Scientist: What is the target, and where does the binder sit?

Colleague: It is a Flavobacteriales protein with a FeoA-like domain, a fold associated with ferrous iron transport. An antibody Fv is modelled against a patch of its strands and loops, beside a helix. All structures and outcomes here are computed predictions of the interface, not measurements.

Scientist: The target sequence is: MQCTFAPVMILTEAPFGRHLILTQVLDADLEIKLLELGFDTQTKFSVLRQAPFNGPLTLRNEKTQIILRGEDAQMIEVSIV

The starting Fv, numbered sequentially along each chain, is: VH: EVQLVQSGGGLVQPGRSLRLSCTASGFTFRYHADSWVRQAPGKGLEWVGFIDVKSEGGTTEYAASVKGRFTISRDDSKSIAYLQMNSLKTEDTAVYYCTRPYQNHRYWGQGTLVTVSS VL: DVVMTQSPLSLPVTPGEPASISCRSSQSLLDSFGNNFLDWYLQKPGQSPQLLIYLADERASGVPDRFSGSGSGTDFTLKISRVEAEDVGVYYCMQNEGGLRLTFGPGTKVDIK

Folding the sequences together gives this model.
């Protein structure tokens, strides 16, 4: 068994196109909004793209696709799954 | 600015070894896999192998043509990936590229020529 | 192992006219989220490969909108709506197995008639 926790990274630095799992949201209001959009800390997803100049990210999970502001993405931690 | 700067390469005799290096800057090195691709003169692109991130076990895979002879490694503290090429054959003559994804892009090194000839 | 094929292998073009390149994989390139792990590259003479299209239909940053990708699963197409002289080179499709194993098609050489 590997270590007791998976390494985490900030969403904007994570490898796009790979499957990721949301591990933590660093802002409580953002966390609630993400949950309402179908993204909680057990949700698997991919980042498809980011607009230029730290623009919005497009995220896709099994159910839906959302657009997330670049500044909000900096408050989200993920791991590769 | 993302950059991949390659070094190593040159002319060697069959059966000898070379080590290629690929130094990355402008992004967080440890979050991304490293892949090597080669192109023999006048031919197409051929995948050589990859090394995954250490957080996923640092696994490697190789093309059948090089498996057992080539070894990919990485030093995350220095942001360098290596391609160790042993038991070189004339068929290994090619320009070798390191390549890594970052955000919406895949970045490529400038290419390093390896010539294997008597 | 995934086998990638391209058609045609050589494509003489007239500037201003459209061009189309086909790519087929031996296995589906869809992941469980419905993403197609198929990229298109252009290698201009004497240069490293340059990403044009990722995820089958997404243009990379700085790529002109005359380039478009389409297709899903095993069949993919790159289209150039109006070929320009700077578009000459070899076009490769590439399967991108989760960003790890890369498999290239044989390339399509695009050249001006």
């Amino acid at each position: 068994m590997q270590c007791t926790f998976a390494p985490v990274m900030i969403l904007t630095e994570a490898p796009f196109g790979r499957h990721l799992i949301l591990t933590q949201v660093l802002d409580a209001d953002l966390e609630i909004k993400l949950l309402e959009l179908g993204f909680d800390t057990q949700t698997k997803f991919s980042v498809l793209r980011q607009a230029p100049f730290n623009g919005p990210l497009t995220l896709r999970n099994e159910k839906t696709q959302i657009i997330l502001r670049g500044e909000d993405a900096q408050m989200i931690e993920v791991s590769i799954v | 600015e993302v950059q991949l700067v390659q070094s190593g390469g040159g002319l060697v005799q069959p059966g000898r070894s070379l080590r290629l290096s690929c130094t990355a800057s402008g992004f967080t090195f440890r979050y991304h896999a490293d892949s090597w691709v080669r192109q023999a003169p006048g031919k197409g692109l051929e995948w050589v192998g990859f090394i995954d991130v250490k957080s996923e076990g640092g696994t490697t895979e190789y093309a059948a043509s090089v498996k057992g002879r080539f070894t990919i490694s990485r030093d995350d503290s220095k942001s360098i990936a290596y391609l160790q090429m042993n038991s070189l054959k004339t068929e290994d003559t090619a320009v070798y590229y390191c390549t890594r994804p970052y955000q919406n892009h895949r970045y490529w090194g400038q290419g390093t020529l390896v010539t294997v000839s008597s | 192992d995934v086998v990638m094929t391209q058609s045609p292998l050589s494509l003489p073009v007239t500037p201003g006219e459209p061009a189309s390149i086909s790519c087929r994989s031996s296995q589906s390139l869809l992941d469980s989220f419905g993403n197609n792990f198929l990229d298109w590259y252009l290698q201009k003479p004497g240069q490293s490969p340059q990403l044009l299209i990722y995820l089958a239909d997404e243009r990379a940053s700085g790529v002109p909108d005359r380039f478009s990708g389409s297709g899903s699963g095993t069949d993919f197409t790159l289209k150039i709506s109006r070929v320009e002289a700077e578009d000459v080179g070899v076009y490769y499709c590439m399967q991108n197995e989760g960003g790890l194993r890369l498999t290239f098609g044989p390339g399509t050489k695009v050249d001006i008639k």

Could heavy-chain Glu56Gln with light-chain Glu58Asp cost the binder some grip?

Colleague: No, the predicted grip tightens. Heavy-chain Gln56, in CDR-H2, still rests against target Ile80 and adds a hydrogen bond to its backbone. The shorter light-chain Asp58, in CDR-L2, gives up packing against target Arg49 but keeps their salt bridge. Neither edit can be credited alone, and both pass into the parent, the design that further edits build on.

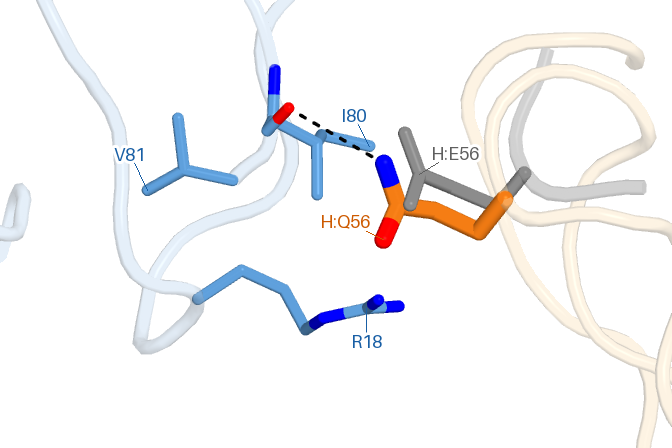
Heavy-chain Glu56Gln near target Arg18, Ile80 and Val81, with the old side chain gray, the new orange and target residues blue. Only one of the repeated predictions is pictured each time, with dashes for its possible hydrogen bonds; a bond that most other predictions lack is treated as absent in the text.

Scientist: Judge the variant with heavy-chain Tyr31Ile and light-chain Asp58Thr: does binding drop?

Colleague: Yes, predicted binding drops sharply, with no reliable pose. In the parent, heavy-chain Tyr31 of CDR-H1 lies against target Met9 and Glu13 and hydrogen-bonds to the Val8 backbone. Isoleucine lacks its ring and hydroxyl, while threonine cannot form a salt bridge with target Arg49. Either loss might matter.

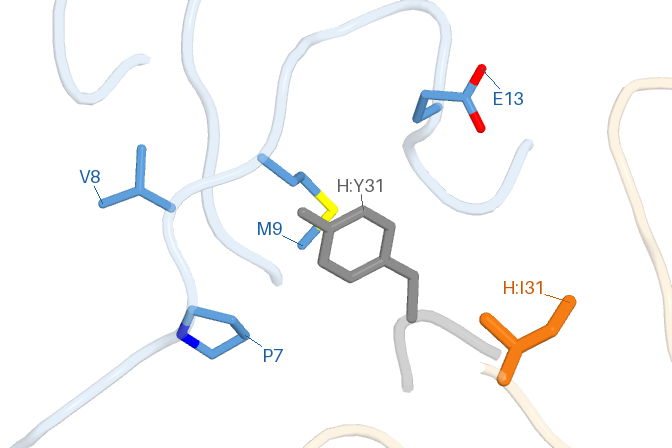
Heavy-chain Tyr31Ile, overlaid on the parent's pose, near target Val8, Met9 and Glu13.

Scientist: What happens to affinity with heavy-chain Asp52Gln and light-chain Gly98Trp?

Colleague: Predicted affinity falls steeply, and the binder's placement becomes uncertain. Neutral glutamine cannot reproduce the salt bridge from heavy-chain Asp52 to target Arg18. Tryptophan in CDR-L3 may also crowd that arginine, which the glycine only grazes.

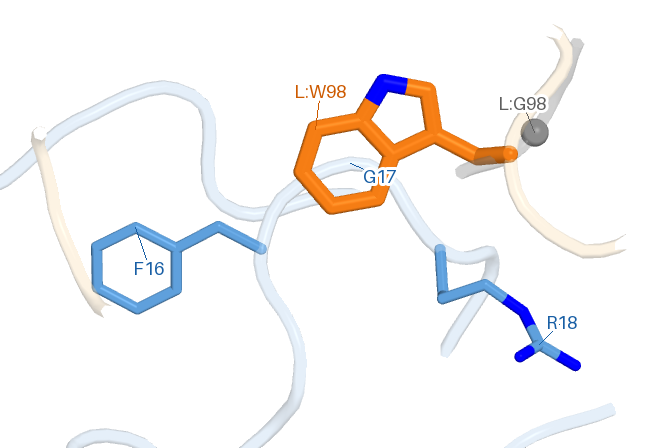
Light-chain Gly98Trp, overlaid on the parent's pose, near target Phe16, Gly17 and Arg18.

Scientist: True or false: heavy-chain His32Tyr and Gln56Lys with light-chain Asp58Ile would boost affinity.

Colleague: False; computed affinity goes far down. The original residues meet target Pro15, Ile80 and Arg49, respectively. Without a trustworthy pose the cause is unclear, though removing the acid that pairs with Arg49 is one candidate.

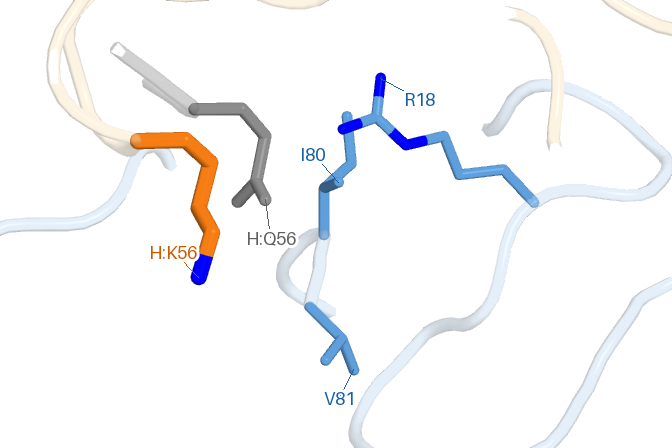
Heavy-chain Gln56Lys near target Arg18, Ile80 and Val81.

Scientist: Could heavy-chain Tyr31Ser, Gln103Phe and Asn104Leu weaken the hold?

Colleague: Yes, the modelled hold loosens greatly, leaving no dependable pose. In the parent's CDR-H3, Gln103 and Asn104 lie against target Phe16 and Arg49, respectively, and both hydrogen-bond to target Gln50. Nonpolar side chains cannot supply such bonds, and serine probably covers little of target Met9.

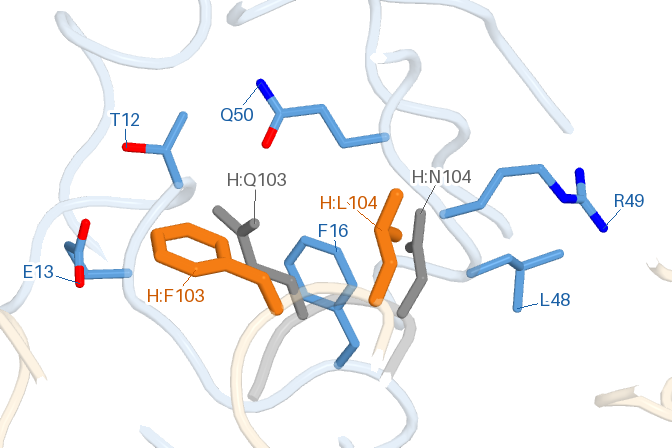
Heavy-chain Gln103Phe and Asn104Leu, overlaid on the parent's pose, near target Phe16, Arg49 and Gln50.

Scientist: Judge heavy-chain Tyr31Leu with light-chain Phe33Tyr and Leu55Met: does binding drop?

Colleague: Yes, it is predicted to drop heavily, with the pose unresolved. Light-chain Phe33, in CDR-L1, nestles among target His19, Lys44 to Ser46, and Arg60 to Glu62, where an added hydroxyl may not fit. The other edits remove the heavy-chain ring beside target Met9 and alter a partner of target Leu48, so the blame is uncertain.

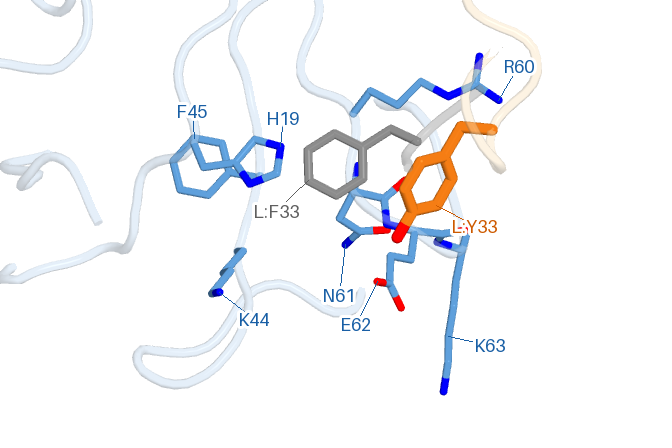
Light-chain Phe33Tyr, overlaid on the parent's pose, near target His19, Lys44 and Glu62.

Scientist: What happens when heavy-chain Asp52Asn, Val53Arg and Asn104Asp are introduced?

Colleague: Expected affinity falls a long way, and the binder sits differently. Heavy-chain Arg53 reaches target Val8, Met9 and Ile10, whereas valine only brushes Ile80. But heavy-chain position 52 loses target Arg18, and position 104 loses Arg49 and Gln50. The new contacts apparently cannot compensate.

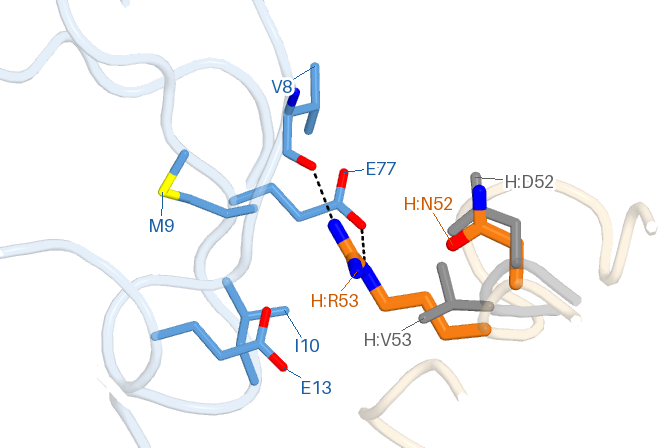
Heavy-chain Val53Arg and Asp52Asn near target Val8, Met9 and Ile10, with the parent overlaid on the variant's pose.

Scientist: True or false: heavy-chain Asp52Tyr with light-chain Ser32Ile would raise affinity.

Colleague: False; predicted affinity plunges, and no pose is convincing. The light-chain serine only skims target His19 and Glu62, while the heavy-chain aspartate pairs with target Arg18. Trading that charge for a bulky ring is a plausible cause, though it is not tested alone.

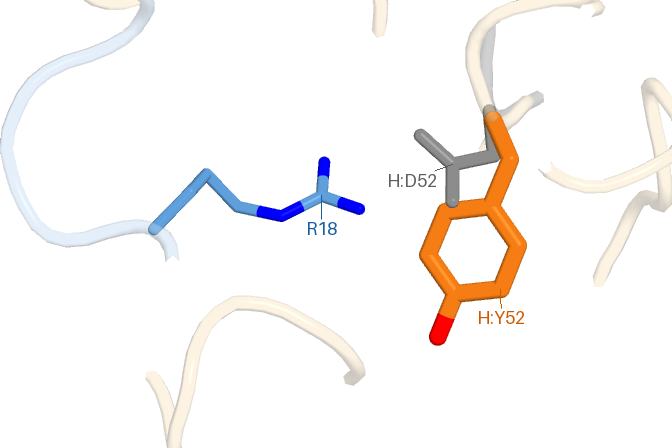
Heavy-chain Asp52Tyr, overlaid on the parent's pose, beside target Arg18.

Scientist: Could heavy-chain Gln103Lys and His105Asn with light-chain Phe33Leu cost some grip?

Colleague: No, the computed grip tightens. Heavy-chain Lys103 keeps the contacts with target Phe16 and Gln50, and position 105 has no stable contact either way. Light-chain Leu33 occupies the ring's site, though without packing against target Lys44. Nearby, light-chain Asp31, Gly34 and Asn35 gain hydrogen bonds to target His19, Arg60 and Ser46, respectively, so the loop may seat better. All three edits join the parent.

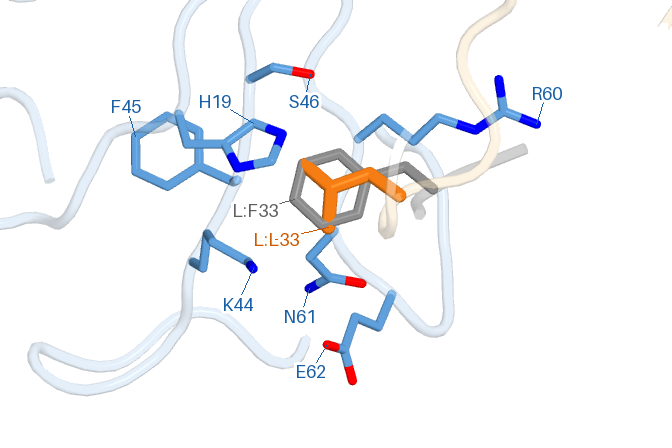
Light-chain Phe33Leu among target His19, Phe45, Ser46 and Arg60.

Scientist: Judge the light-chain Asp31Glu, Ser32Arg and Leu33Asp variant: does binding drop?

Colleague: Yes, modelled binding drops. Light-chain Asp33 gains a salt bridge to target Arg60 but gives up leucine's broad packing, and the loop loses hydrogen bonds to target His19, Lys44, Ser46 and Arg60. Even with another new bridge, from heavy-chain Lys103 to target Glu13, charge pairing seems a poor substitute for that fit.

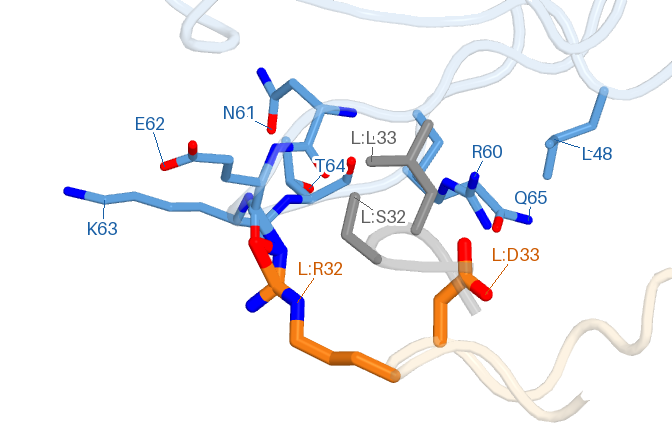
Light-chain Leu33Asp and Ser32Arg near target Arg60 and Glu62, with the parent overlaid on the variant's pose.

Scientist: What happens to affinity with heavy-chain Gly58Tyr plus light-chain Asn35Thr and Gly98Arg?

Colleague: Predicted affinity rises. Light-chain Thr35, which offers both a hydroxyl and a methyl, keeps the hydrogen bond to target Arg60 and trades one to Ser46 for packing against Leu48. Heavy-chain Tyr58 makes no lasting contact, and light-chain Arg98 only grazes target Arg18 and His19. Hydrogen bonds to target Ile80 and Glu13 are lost elsewhere, so contacts explain the gain only partly. This variant becomes the parent.

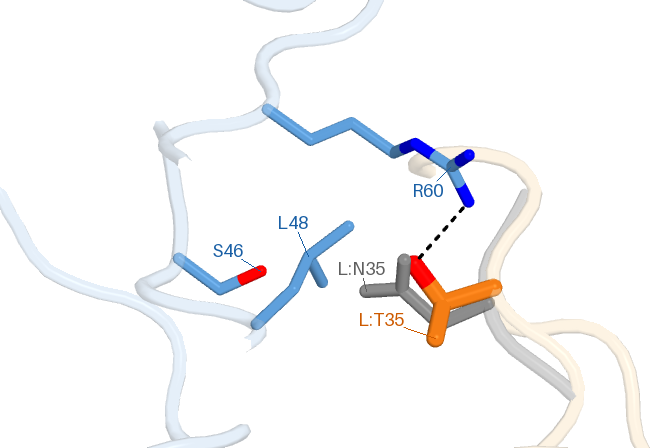
Light-chain Asn35Thr near target Ser46, Leu48 and Arg60.

Scientist: True or false: heavy-chain Asp52Gln with light-chain Leu55Phe and Leu100Arg would boost affinity.

Colleague: False; computed affinity goes down. Light-chain Phe55 extends its reach from target Leu48 to Phe16 and Gly17, but light-chain Thr35 loses Leu48. At target Arg18, the salt bridge becomes a hydrogen bond and the leucine's packing disappears, which may outweigh the added surface.

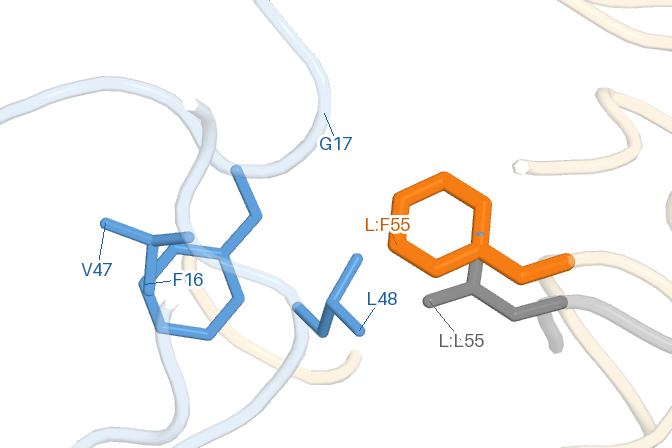
Light-chain Leu55Phe near target Phe16, Gly17 and Leu48.

Scientist: Could heavy-chain Tyr31Phe and Lys103Gln with light-chain Leu33Phe loosen the grip?

Colleague: No, the predicted grip stays about as before. Heavy-chain Phe31 loses the bond to target Val8 yet still covers Met9 and Glu13, suggesting that the ring matters more than the hydroxyl. The other edits restore starting residues that occupy much the same sites. The parent stays.

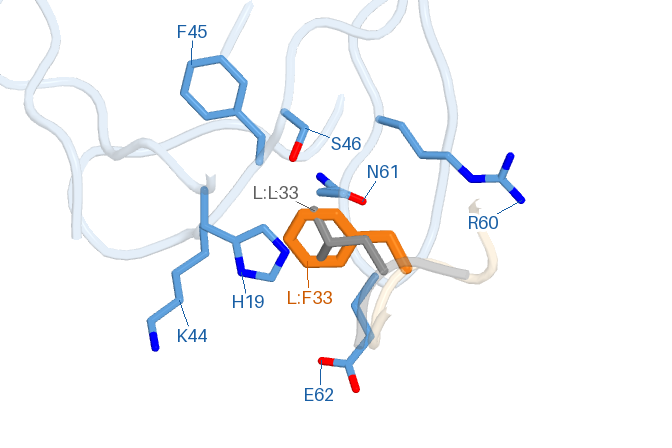
Light-chain Leu33Phe among target His19, Lys44, Phe45 and Arg60.

Scientist: Judge heavy-chain Tyr58Gly with light-chain Leu33Phe and Arg98Gly: does binding drop?

Colleague: No, it is expected to hold roughly steady, and the parent is kept. The glycines replace residues with little or no target contact. Heavy-chain hydrogen bonds to target Ile80 and Glu13 return, while the phenylalanine's loop neighbours lose contacts. This hints that light-chain Thr35, still present, is the useful member of its trio of edits.

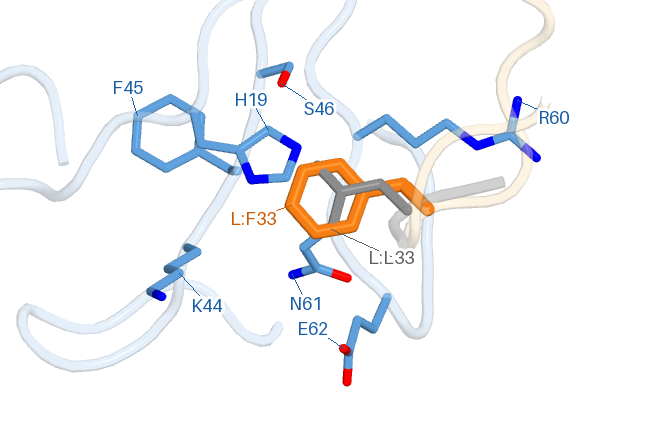
Light-chain Leu33Phe beside target Ser46, Arg60, Asn61 and Glu62.

Scientist: What happens with heavy-chain Tyr31Arg and Tyr102Trp plus light-chain Leu33Met?

Colleague: Modelled affinity falls sharply, with no credible pose to explain it. Heavy-chain Tyr102 has no stable target contact in the parent, but the other two positions pack around target Met9 and Phe45, where more flexible side chains may fit poorly.

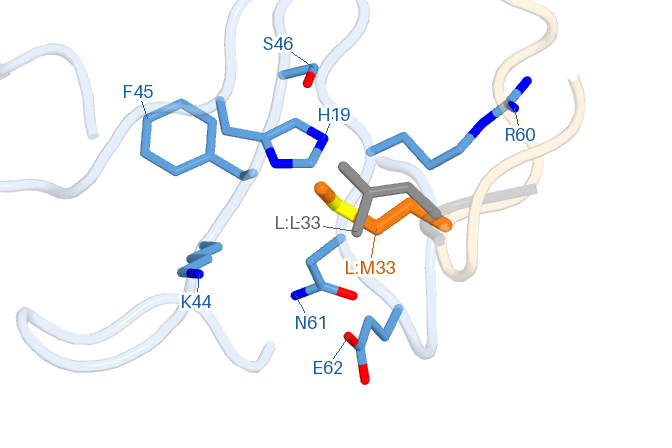
Light-chain Leu33Met among target His19, Phe45 and Arg60.

Scientist: True or false: light-chain Leu30Glu, Phe37His and Asn96Asp would raise affinity.

Colleague: False; predicted affinity stays about level. Histidine's ring rests on target Gly17 as phenylalanine's does, and the other positions have no lasting target contact before or after. These edits are not kept.

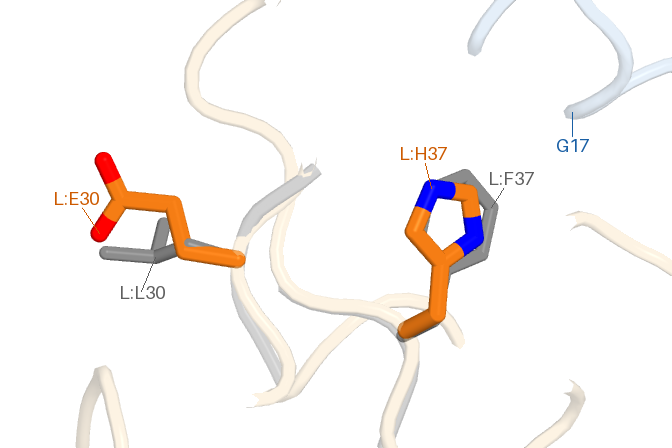
Light-chain Phe37His and Leu30Glu, shown with target Gly17.

Scientist: Could heavy-chain Gln56Asp and Asn104Tyr with light-chain Leu55Gln cost some grip?

Colleague: Yes, the computed grip loosens greatly. Heavy-chain Asp56 lets go of target Ile80. Heavy-chain Tyr104, perhaps too bulky, loses asparagine's contact with target Arg49 and its bond to the Gln50 backbone. Light-chain Gln55 swaps nonpolar packing against target Leu48 for a hydrogen bond to its backbone.

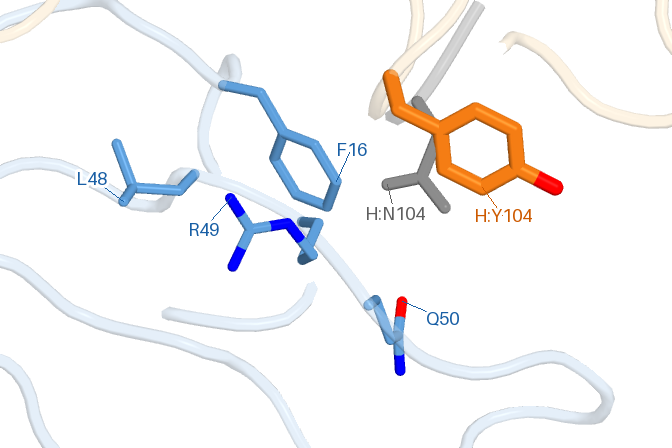
Heavy-chain Asn104Tyr near target Phe16, Arg49 and Gln50.

Scientist: Judge heavy-chain Tyr31Arg with light-chain Leu33Asn and Asp58Tyr: does binding drop?

Colleague: Yes, predicted binding drops steeply, and the pose shifts. Heavy-chain Arg31 still meets target Met9 and Glu13 but loses Val8. Light-chain Asn33 hydrogen-bonds to target Arg60 and Glu62 yet sheds most of leucine's packing, and light-chain Tyr58 touches target Arg49 without a salt bridge. These losses may compound.

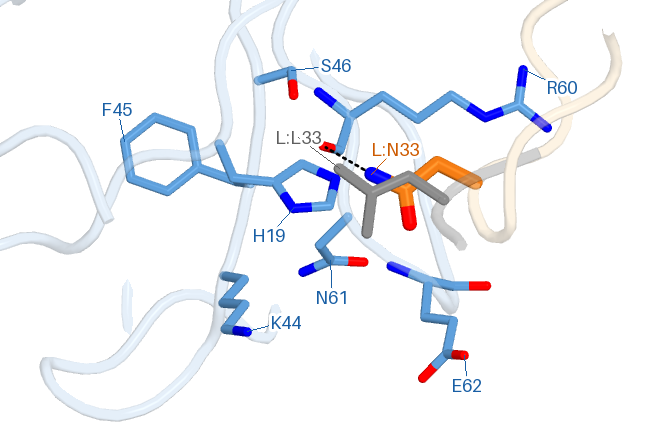
Light-chain Leu33Asn near target Arg60, Asn61 and Glu62.

Scientist: Which design comes out best overall?

Colleague: The current parent, predicted to bind far better than the start. It carries heavy-chain Glu56Gln, Gly58Tyr, Gln103Lys and His105Asn, with light-chain Phe33Leu, Asn35Thr, Glu58Asp and Gly98Arg.

Its sequence is: VH: EVQLVQSGGGLVQPGRSLRLSCTASGFTFRYHADSWVRQAPGKGLEWVGFIDVKSQGYTTEYAASVKGRFTISRDDSKSIAYLQMNSLKTEDTAVYYCTRPYKNNRYWGQGTLVTVSS VL: DVVMTQSPLSLPVTPGEPASISCRSSQSLLDSLGTNFLDWYLQKPGQSPQLLIYLADDRASGVPDRFSGSGSGTDFTLKISRVEAEDVGVYYCMQNERGLRLTFGPGTKVDIK

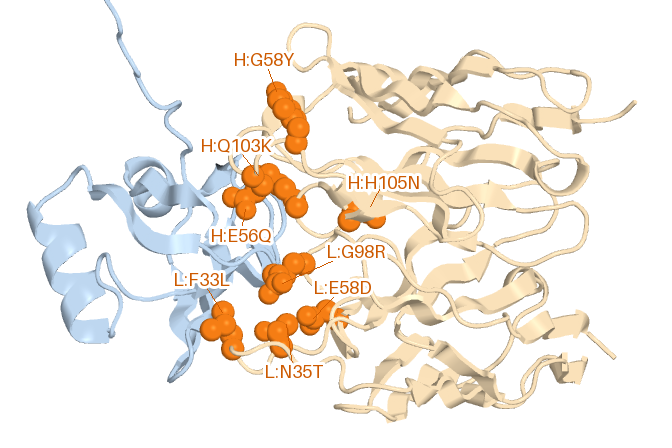
The whole final complex, with the target pale blue, the binder pale orange and side chains that differ from the start as orange spheres.

Scientist: So what does this target want from a binder?

Colleague: The edits come in groups, so each preference is an inference. The predictions favor aspartates at heavy-chain 52 and light-chain 58, facing target Arg18 and Arg49. For packing, they favor tyrosine or phenylalanine at heavy-chain 31 against target Met9 and Glu13, and leucine or phenylalanine at light-chain 33 beside target His19 and Phe45. Among polar residues, they favor lysine or glutamine at heavy-chain 103 and asparagine at 104 for target Gln50, glutamine at heavy-chain 56 for target Ile80, and threonine at light-chain 35 for target Leu48 and Arg60. They argue against removing either aspartate's charge, dropping the heavy-chain 31 ring, replacing heavy-chain Asn104, or trading the broad packing of light-chain 33 for polar contacts.